# Design review: a minibinder against a bacterial transcriptional regulator

Target, a bacterial transcriptional regulator: MDLSNYSLPELRRLAAKVETEIRRRSDTTRRNLLKRVQKMAAEEGLTLDDLLETPAATPETKAAPKGTGRRASAKKTKAAPVVKYRNPANPEQGWSGHGRRPQWVLDWLAQGKAMDELAA

Starting binder: SDAEMLSEIAATPNRTAAGVAGGNLDLRAPIKEGLSKMARFLLSSKSLEAKQIAERHLTRFERTVARWRRMRAAHQ

Nothing here was measured; every structure and every effect on binding was a computed prediction.

## R28E, E55D and E62L

The mutant carrying R to E at position 28, E to D at position 55 and E to L at position 62 fell far short of the starting design in predicted binding. Binder R28 had hydrogen-bonded to the backbone of target E44 and G45, whereas E28 held no lasting contact, perhaps repelled by E44. Binder D55 kept the salt bridge to target R36, while L62 could only pack against R36 and M40. No swap was isolated as the cause, and the starting design remained the current lead.

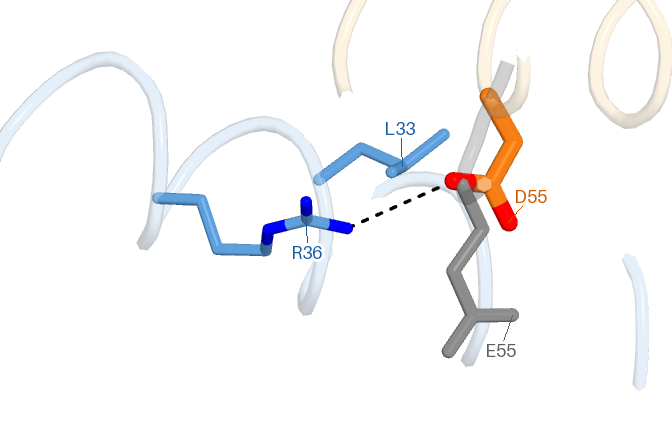
E to D at position 55, with the old side chain gray, the new one orange, and target L33 and R36 blue. In every panel, a dashed line is a polar contact in that particular model; the discussion ignores those that don't recur across predictions.

## G22R, L35M and F61L

Once the binder took on G to R at position 22, L to M at position 35 and F to L at position 61, its predicted engagement was enhanced. Binder M35 kept the leucine's contacts with target M40, A41 and L51 but not V37. Binder L61 still lay against target M40, and position 22 stayed off the interface.

Elsewhere, binder R28 gained a salt bridge to target E44, binder W68 packed against that same glutamate, and binder R40 hydrogen-bonded to the backbone of target L52. These indirect gains may have explained the result. All three swaps were carried forward.

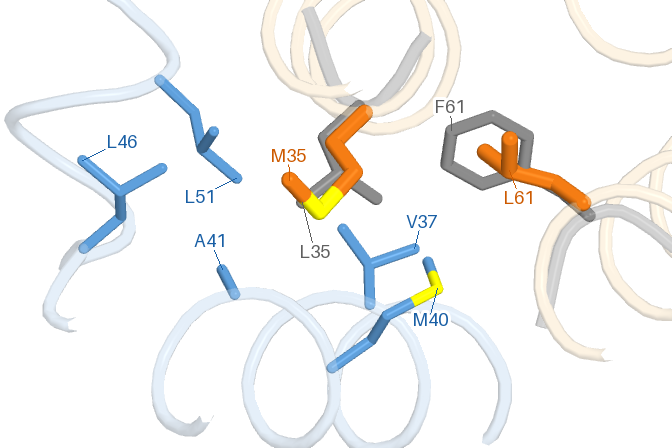
L to M at position 35 and F to L at position 61, near target V37, M40, A41 and L51.

## P30I, K46D and T59S

The swaps P to I at position 30, K to D at position 46 and T to S at position 59 brought no clear change from the current lead in predicted binding. Binder K46 had only grazed target S26, while D46 formed a salt bridge with target R30. Binder K51 also sat close to R30, where repulsion may have offset any benefit. The hydroxyl of binder S59 preserved the hydrogen bond to target R36, and position 30 had no stable partner. The mutant was set aside.

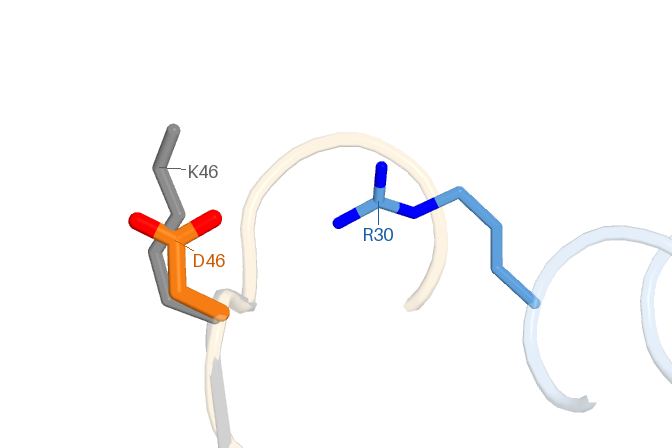
K to D at position 46, beside target R30.

## K46D, T59S and T64I

Together, K to D at position 46, T to S at position 59 and T to I at position 64 were expected to leave affinity essentially intact. This time binder D46 merely brushed target S26, so its salt bridge was not dependable. Binder S59 again bonded to target R36, and position 64 remained outside the interface. The current lead stood.

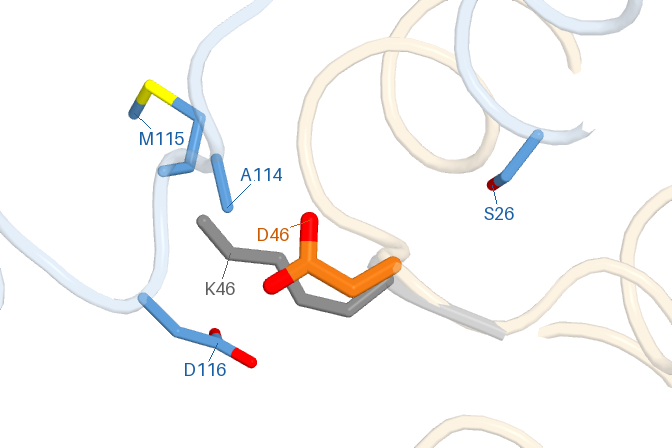
K to D at position 46, with target S26, A114, M115 and D116.

## P13D, T16I and K46D

The modeled complex suggested that P to D at position 13, T to I at position 16 and K to D at position 46 tightened binding. Binder D46 paired with target R30, while positions 13 and 16, in the binder's first helix, made no lasting contact before or after. The same salt bridge had appeared earlier without benefit, so contacts alone did not explain the gain. Replacing proline might have steadied the helix. This mutant became the current lead.

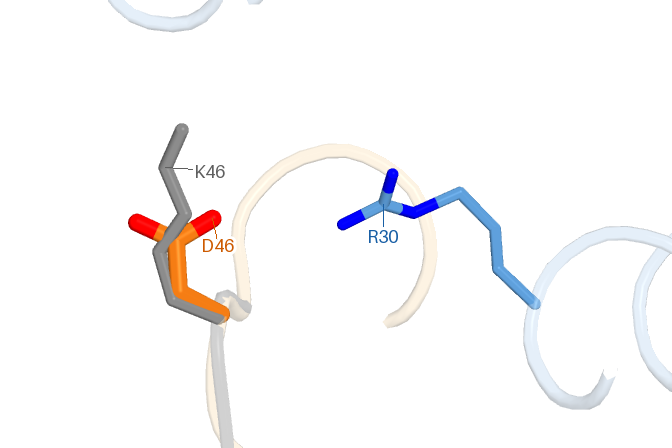
K to D at position 46, shown with target R30.

## M35L, T59S and L61F

The mutant with M to L at position 35, T to S at position 59 and L to F at position 61 roughly matched the current lead in predicted binding. Binder L35 regained target V37, and binder S59 and F61 kept their respective partners, target R36 and M40. Undoing two earlier swaps at little cost suggested that either hydrophobic residue suited each site. Nothing was carried forward.

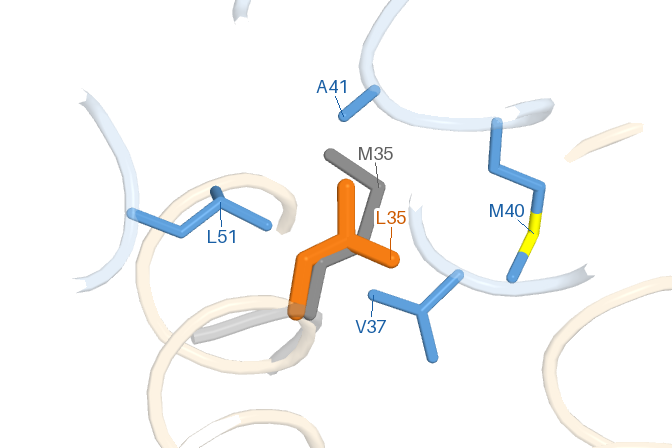
M to L at position 35, among target V37, M40, A41 and L51.

## S45G, L58Y and R72K

When the binder took on S to G at position 45, L to Y at position 58 and R to K at position 72, its predicted engagement was impaired. Binder L58 had nestled against target L33, R36 and V37; the tyrosine traded L33 for M40, possibly because its ring fitted poorly there. Binder G45 lost a backbone hydrogen bond to target R30, and binder K72 lost the salt bridge to target E44. Any of these could have contributed, and the swaps were dropped.

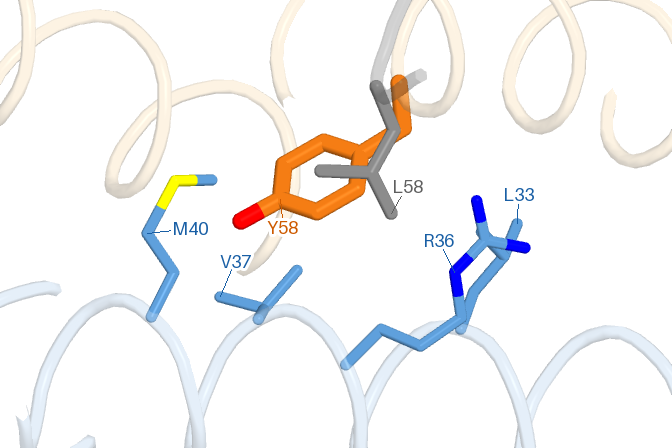
L to Y at position 58, with target L33, R36, V37 and M40.

## M35Q, K37R and E55S

Predicted binding with M to Q at position 35, K to R at position 37 and E to S at position 55 was about level with the current lead. The more polar binder Q35 kept target A41 and L51 but lost M40. Binder S55 still touched target L33 but had no charge to pair with target R36, so that salt bridge appeared dispensable. Position 37 stayed unengaged, and the current lead was retained.

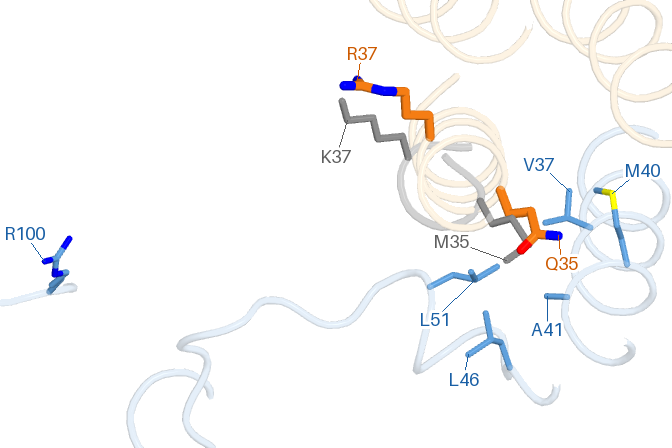
M to Q at position 35 and K to R at position 37, with target M40, A41, L51 and R100.

## K32A, K37L and R72Y

Swapping K to A at position 32, K to L at position 37 and R to Y at position 72 was expected to leave affinity much as it was. The long binder K32 had rested on target L46, which alanine scarcely reached. Binder L37 found no partner, and Y72 gave up the salt bridge to target E44, suggesting that this bridge mattered little. The swaps were not kept.

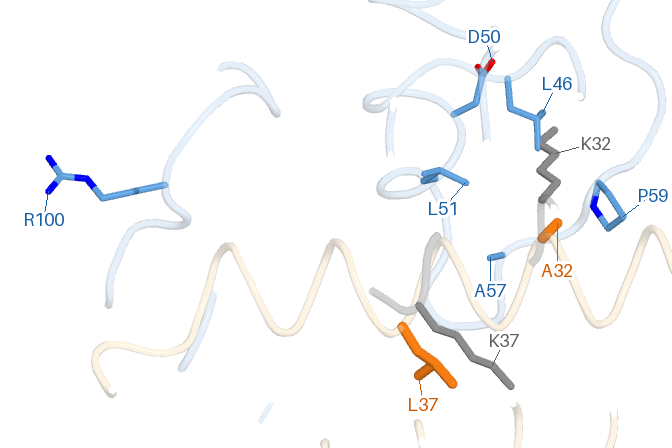
K to A at position 32 and K to L at position 37, with target L46, D50, L51 and R100.

## K32V, R69N and R72Q

In the modeled complex, K to V at position 32, R to N at position 69 and R to Q at position 72 did not appreciably change binding. Binder V32 maintained the packing against target L46. The neutral binder N69 and Q72 lost the arginines' salt bridges to the target's E43 and E44 patch, and binder V65 and W68 lost packing too. This end of the binder's third helix therefore seemed to contribute little. The current lead stayed.

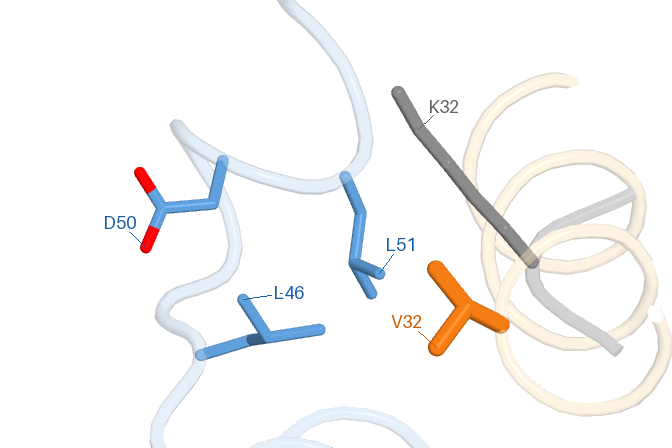
K to V at position 32, near target L46, D50 and L51.

## E55Q, T59D and E62Y

Carrying E to Q at position 55, T to D at position 59 and E to Y at position 62, the binder about equaled the current lead in predicted binding. Binder Q55 and Y62 still packed against target L33 and M40, respectively, but lost their salt bridges to target R36. Binder D59 turned a hydrogen bond to R36 into a salt bridge, which may have compensated. The mutant was not adopted.

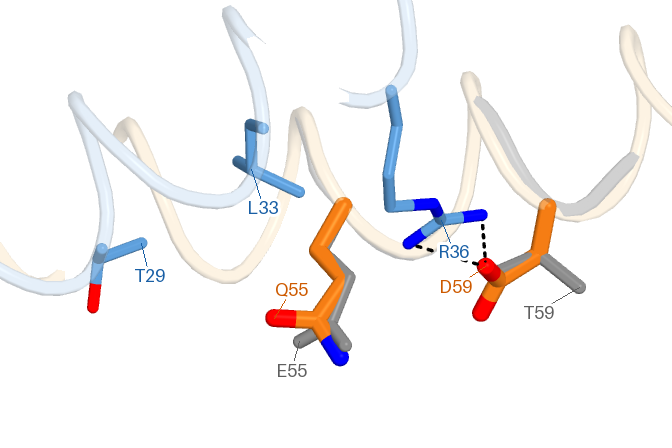
E to Q at position 55 and T to D at position 59, with target T29, L33 and R36.

## L42W, S47K and W68Y

With L to W at position 42, S to K at position 47 and W to Y at position 68, predicted engagement was severely impaired. Binder L42 had packed against target L33 and L34 while its backbone bonded to target R30. The tryptophan touched these residues but lost the hydrogen bond. Binder K47 lost a glancing contact with target S26, and binder Y68 no longer held target E44.

The whole binder shifted, drawing its L48 off target R25 and S26, and its K51 off target T29. Excess bulk at position 42 was a plausible cause, though untested alone. The swaps were discarded.

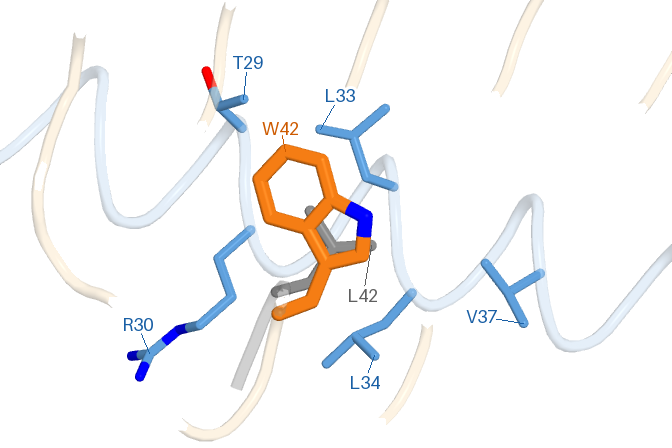
L to W at position 42, among target T29, R30, L33, L34 and V37.

## M35L, A50S and K51L

The combination of M to L at position 35, A to S at position 50 and K to L at position 51 marked no real change in predicted binding. Binder K51 had hydrogen-bonded to target S26 while lying near the like-charged target R30. Leucine packed against both, removing the bond and the repulsion in what may have been an even trade. Binder L35 recovered target V37, and binder S50 made no stable contact. The current lead held.

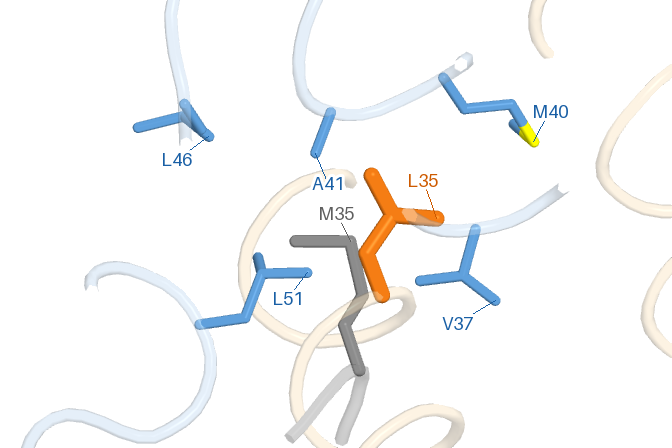
M to L at position 35, with target V37, M40, A41, L46 and L51.

## A18S, K51L and T64V

Introducing A to S at position 18, K to L at position 51 and T to V at position 64 was expected to keep affinity about the same. Binder positions 18 and 64 lay off the interface, and the new leucine again leaned on target S26 and R30. This reinforced the inference that position 51 needed no positive charge. None of the swaps was retained.

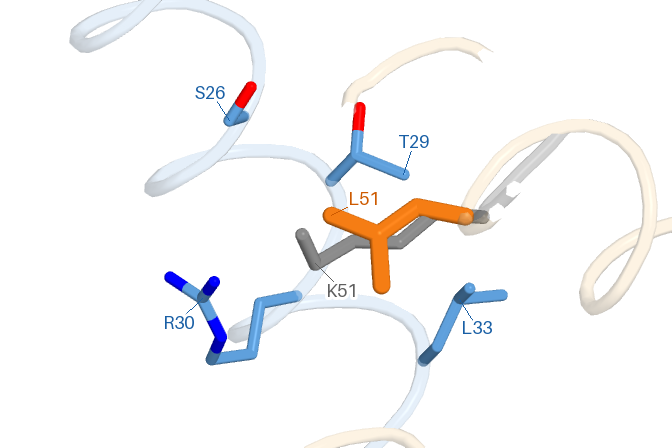
K to L at position 51, beside target S26, T29, R30 and L33.

## M35L, T59N and H75N

The modeled complex suggested that M to L at position 35, T to N at position 59 and H to N at position 75 left binding largely unchanged. Binder L35 again added target V37 without evident benefit. The amide of binder N59 took over the hydrogen bond to target R36, and position 75 remained unengaged. The current lead was kept.

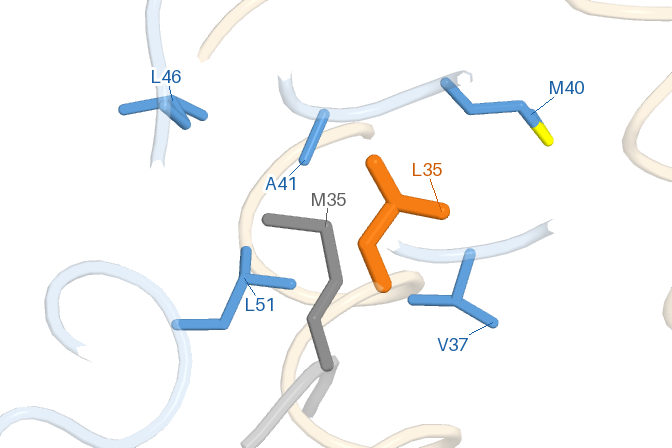
M to L at position 35, near target V37, M40, A41, L46 and L51.

## K51N, L58Q and L61W

The mutant carrying K to N at position 51, L to Q at position 58 and L to W at position 61 greatly underperformed the current lead in predicted binding. Binder N51 kept target S26 and T29 but left R30, and binder Q58 lost target V37. Binder W61 still lay on target M40, but neighboring binder E62 no longer did. A polar amide in a hydrophobic seat, or crowding by tryptophan, could have been responsible. The swaps were rejected.

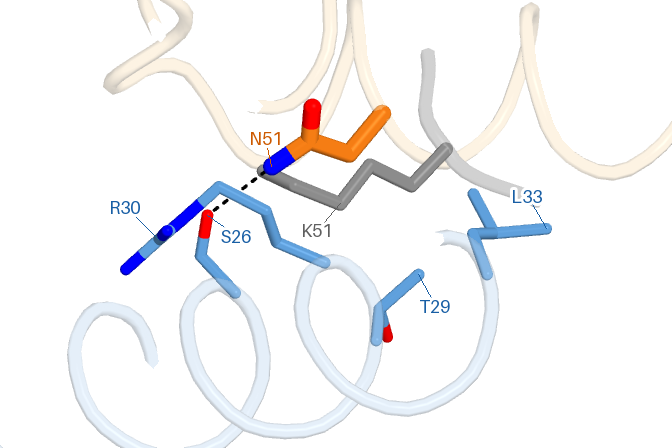
K to N at position 51, with target S26, T29, R30 and L33.

## The final design and what the predictions favored

The best design came from the fifth mutant and was predicted to bind better than the start. It carried D13, I16, R22, M35, D46 and L61.

Final binder: SDAEMLSEIAATDNRIAAGVARGNLDLRAPIKEGMSKMARFLLSSDSLEAKQIAERHLTRLERTVARWRRMRAAHQ

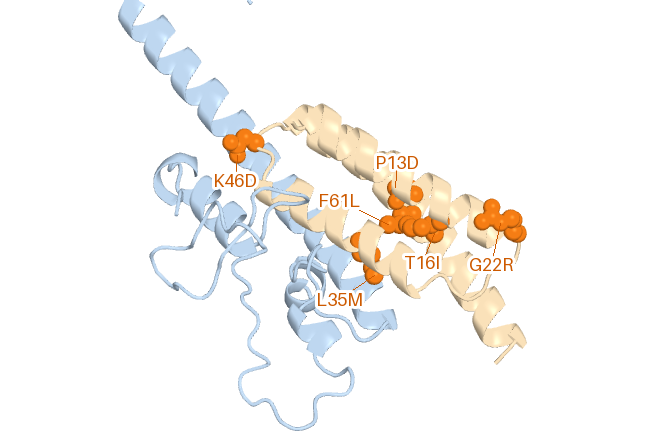
The final complex, with the target pale blue, the binder pale orange and side chains changed from the start as orange spheres.

The predictions favored a hydrophobic face on the binder's second and third helices. Binder positions 35, 38, 42, 43, 58 and 61 covered target L33, L34, V37, M40, A41, L51 and L52. Leucine was preferred at binder positions 42 and 58, while 35 accepted methionine, leucine or glutamine, and 61 accepted leucine or phenylalanine.

Around that face, the favored designs kept binder R28 by target E44, and an acid among binder positions 55, 59 and 62 facing target R36. The binder's S45 and D46 engaged target R30, though their separate value was unresolved. Binder positions 32, 51, 69 and 72 tolerated losing their charge.

The predictions argued against an acid at binder position 28, tryptophan at 42, and tyrosine or glutamine at 58. Each came with other swaps, including glycine at 45 and tryptophan at 61, so these cautions remained inferences.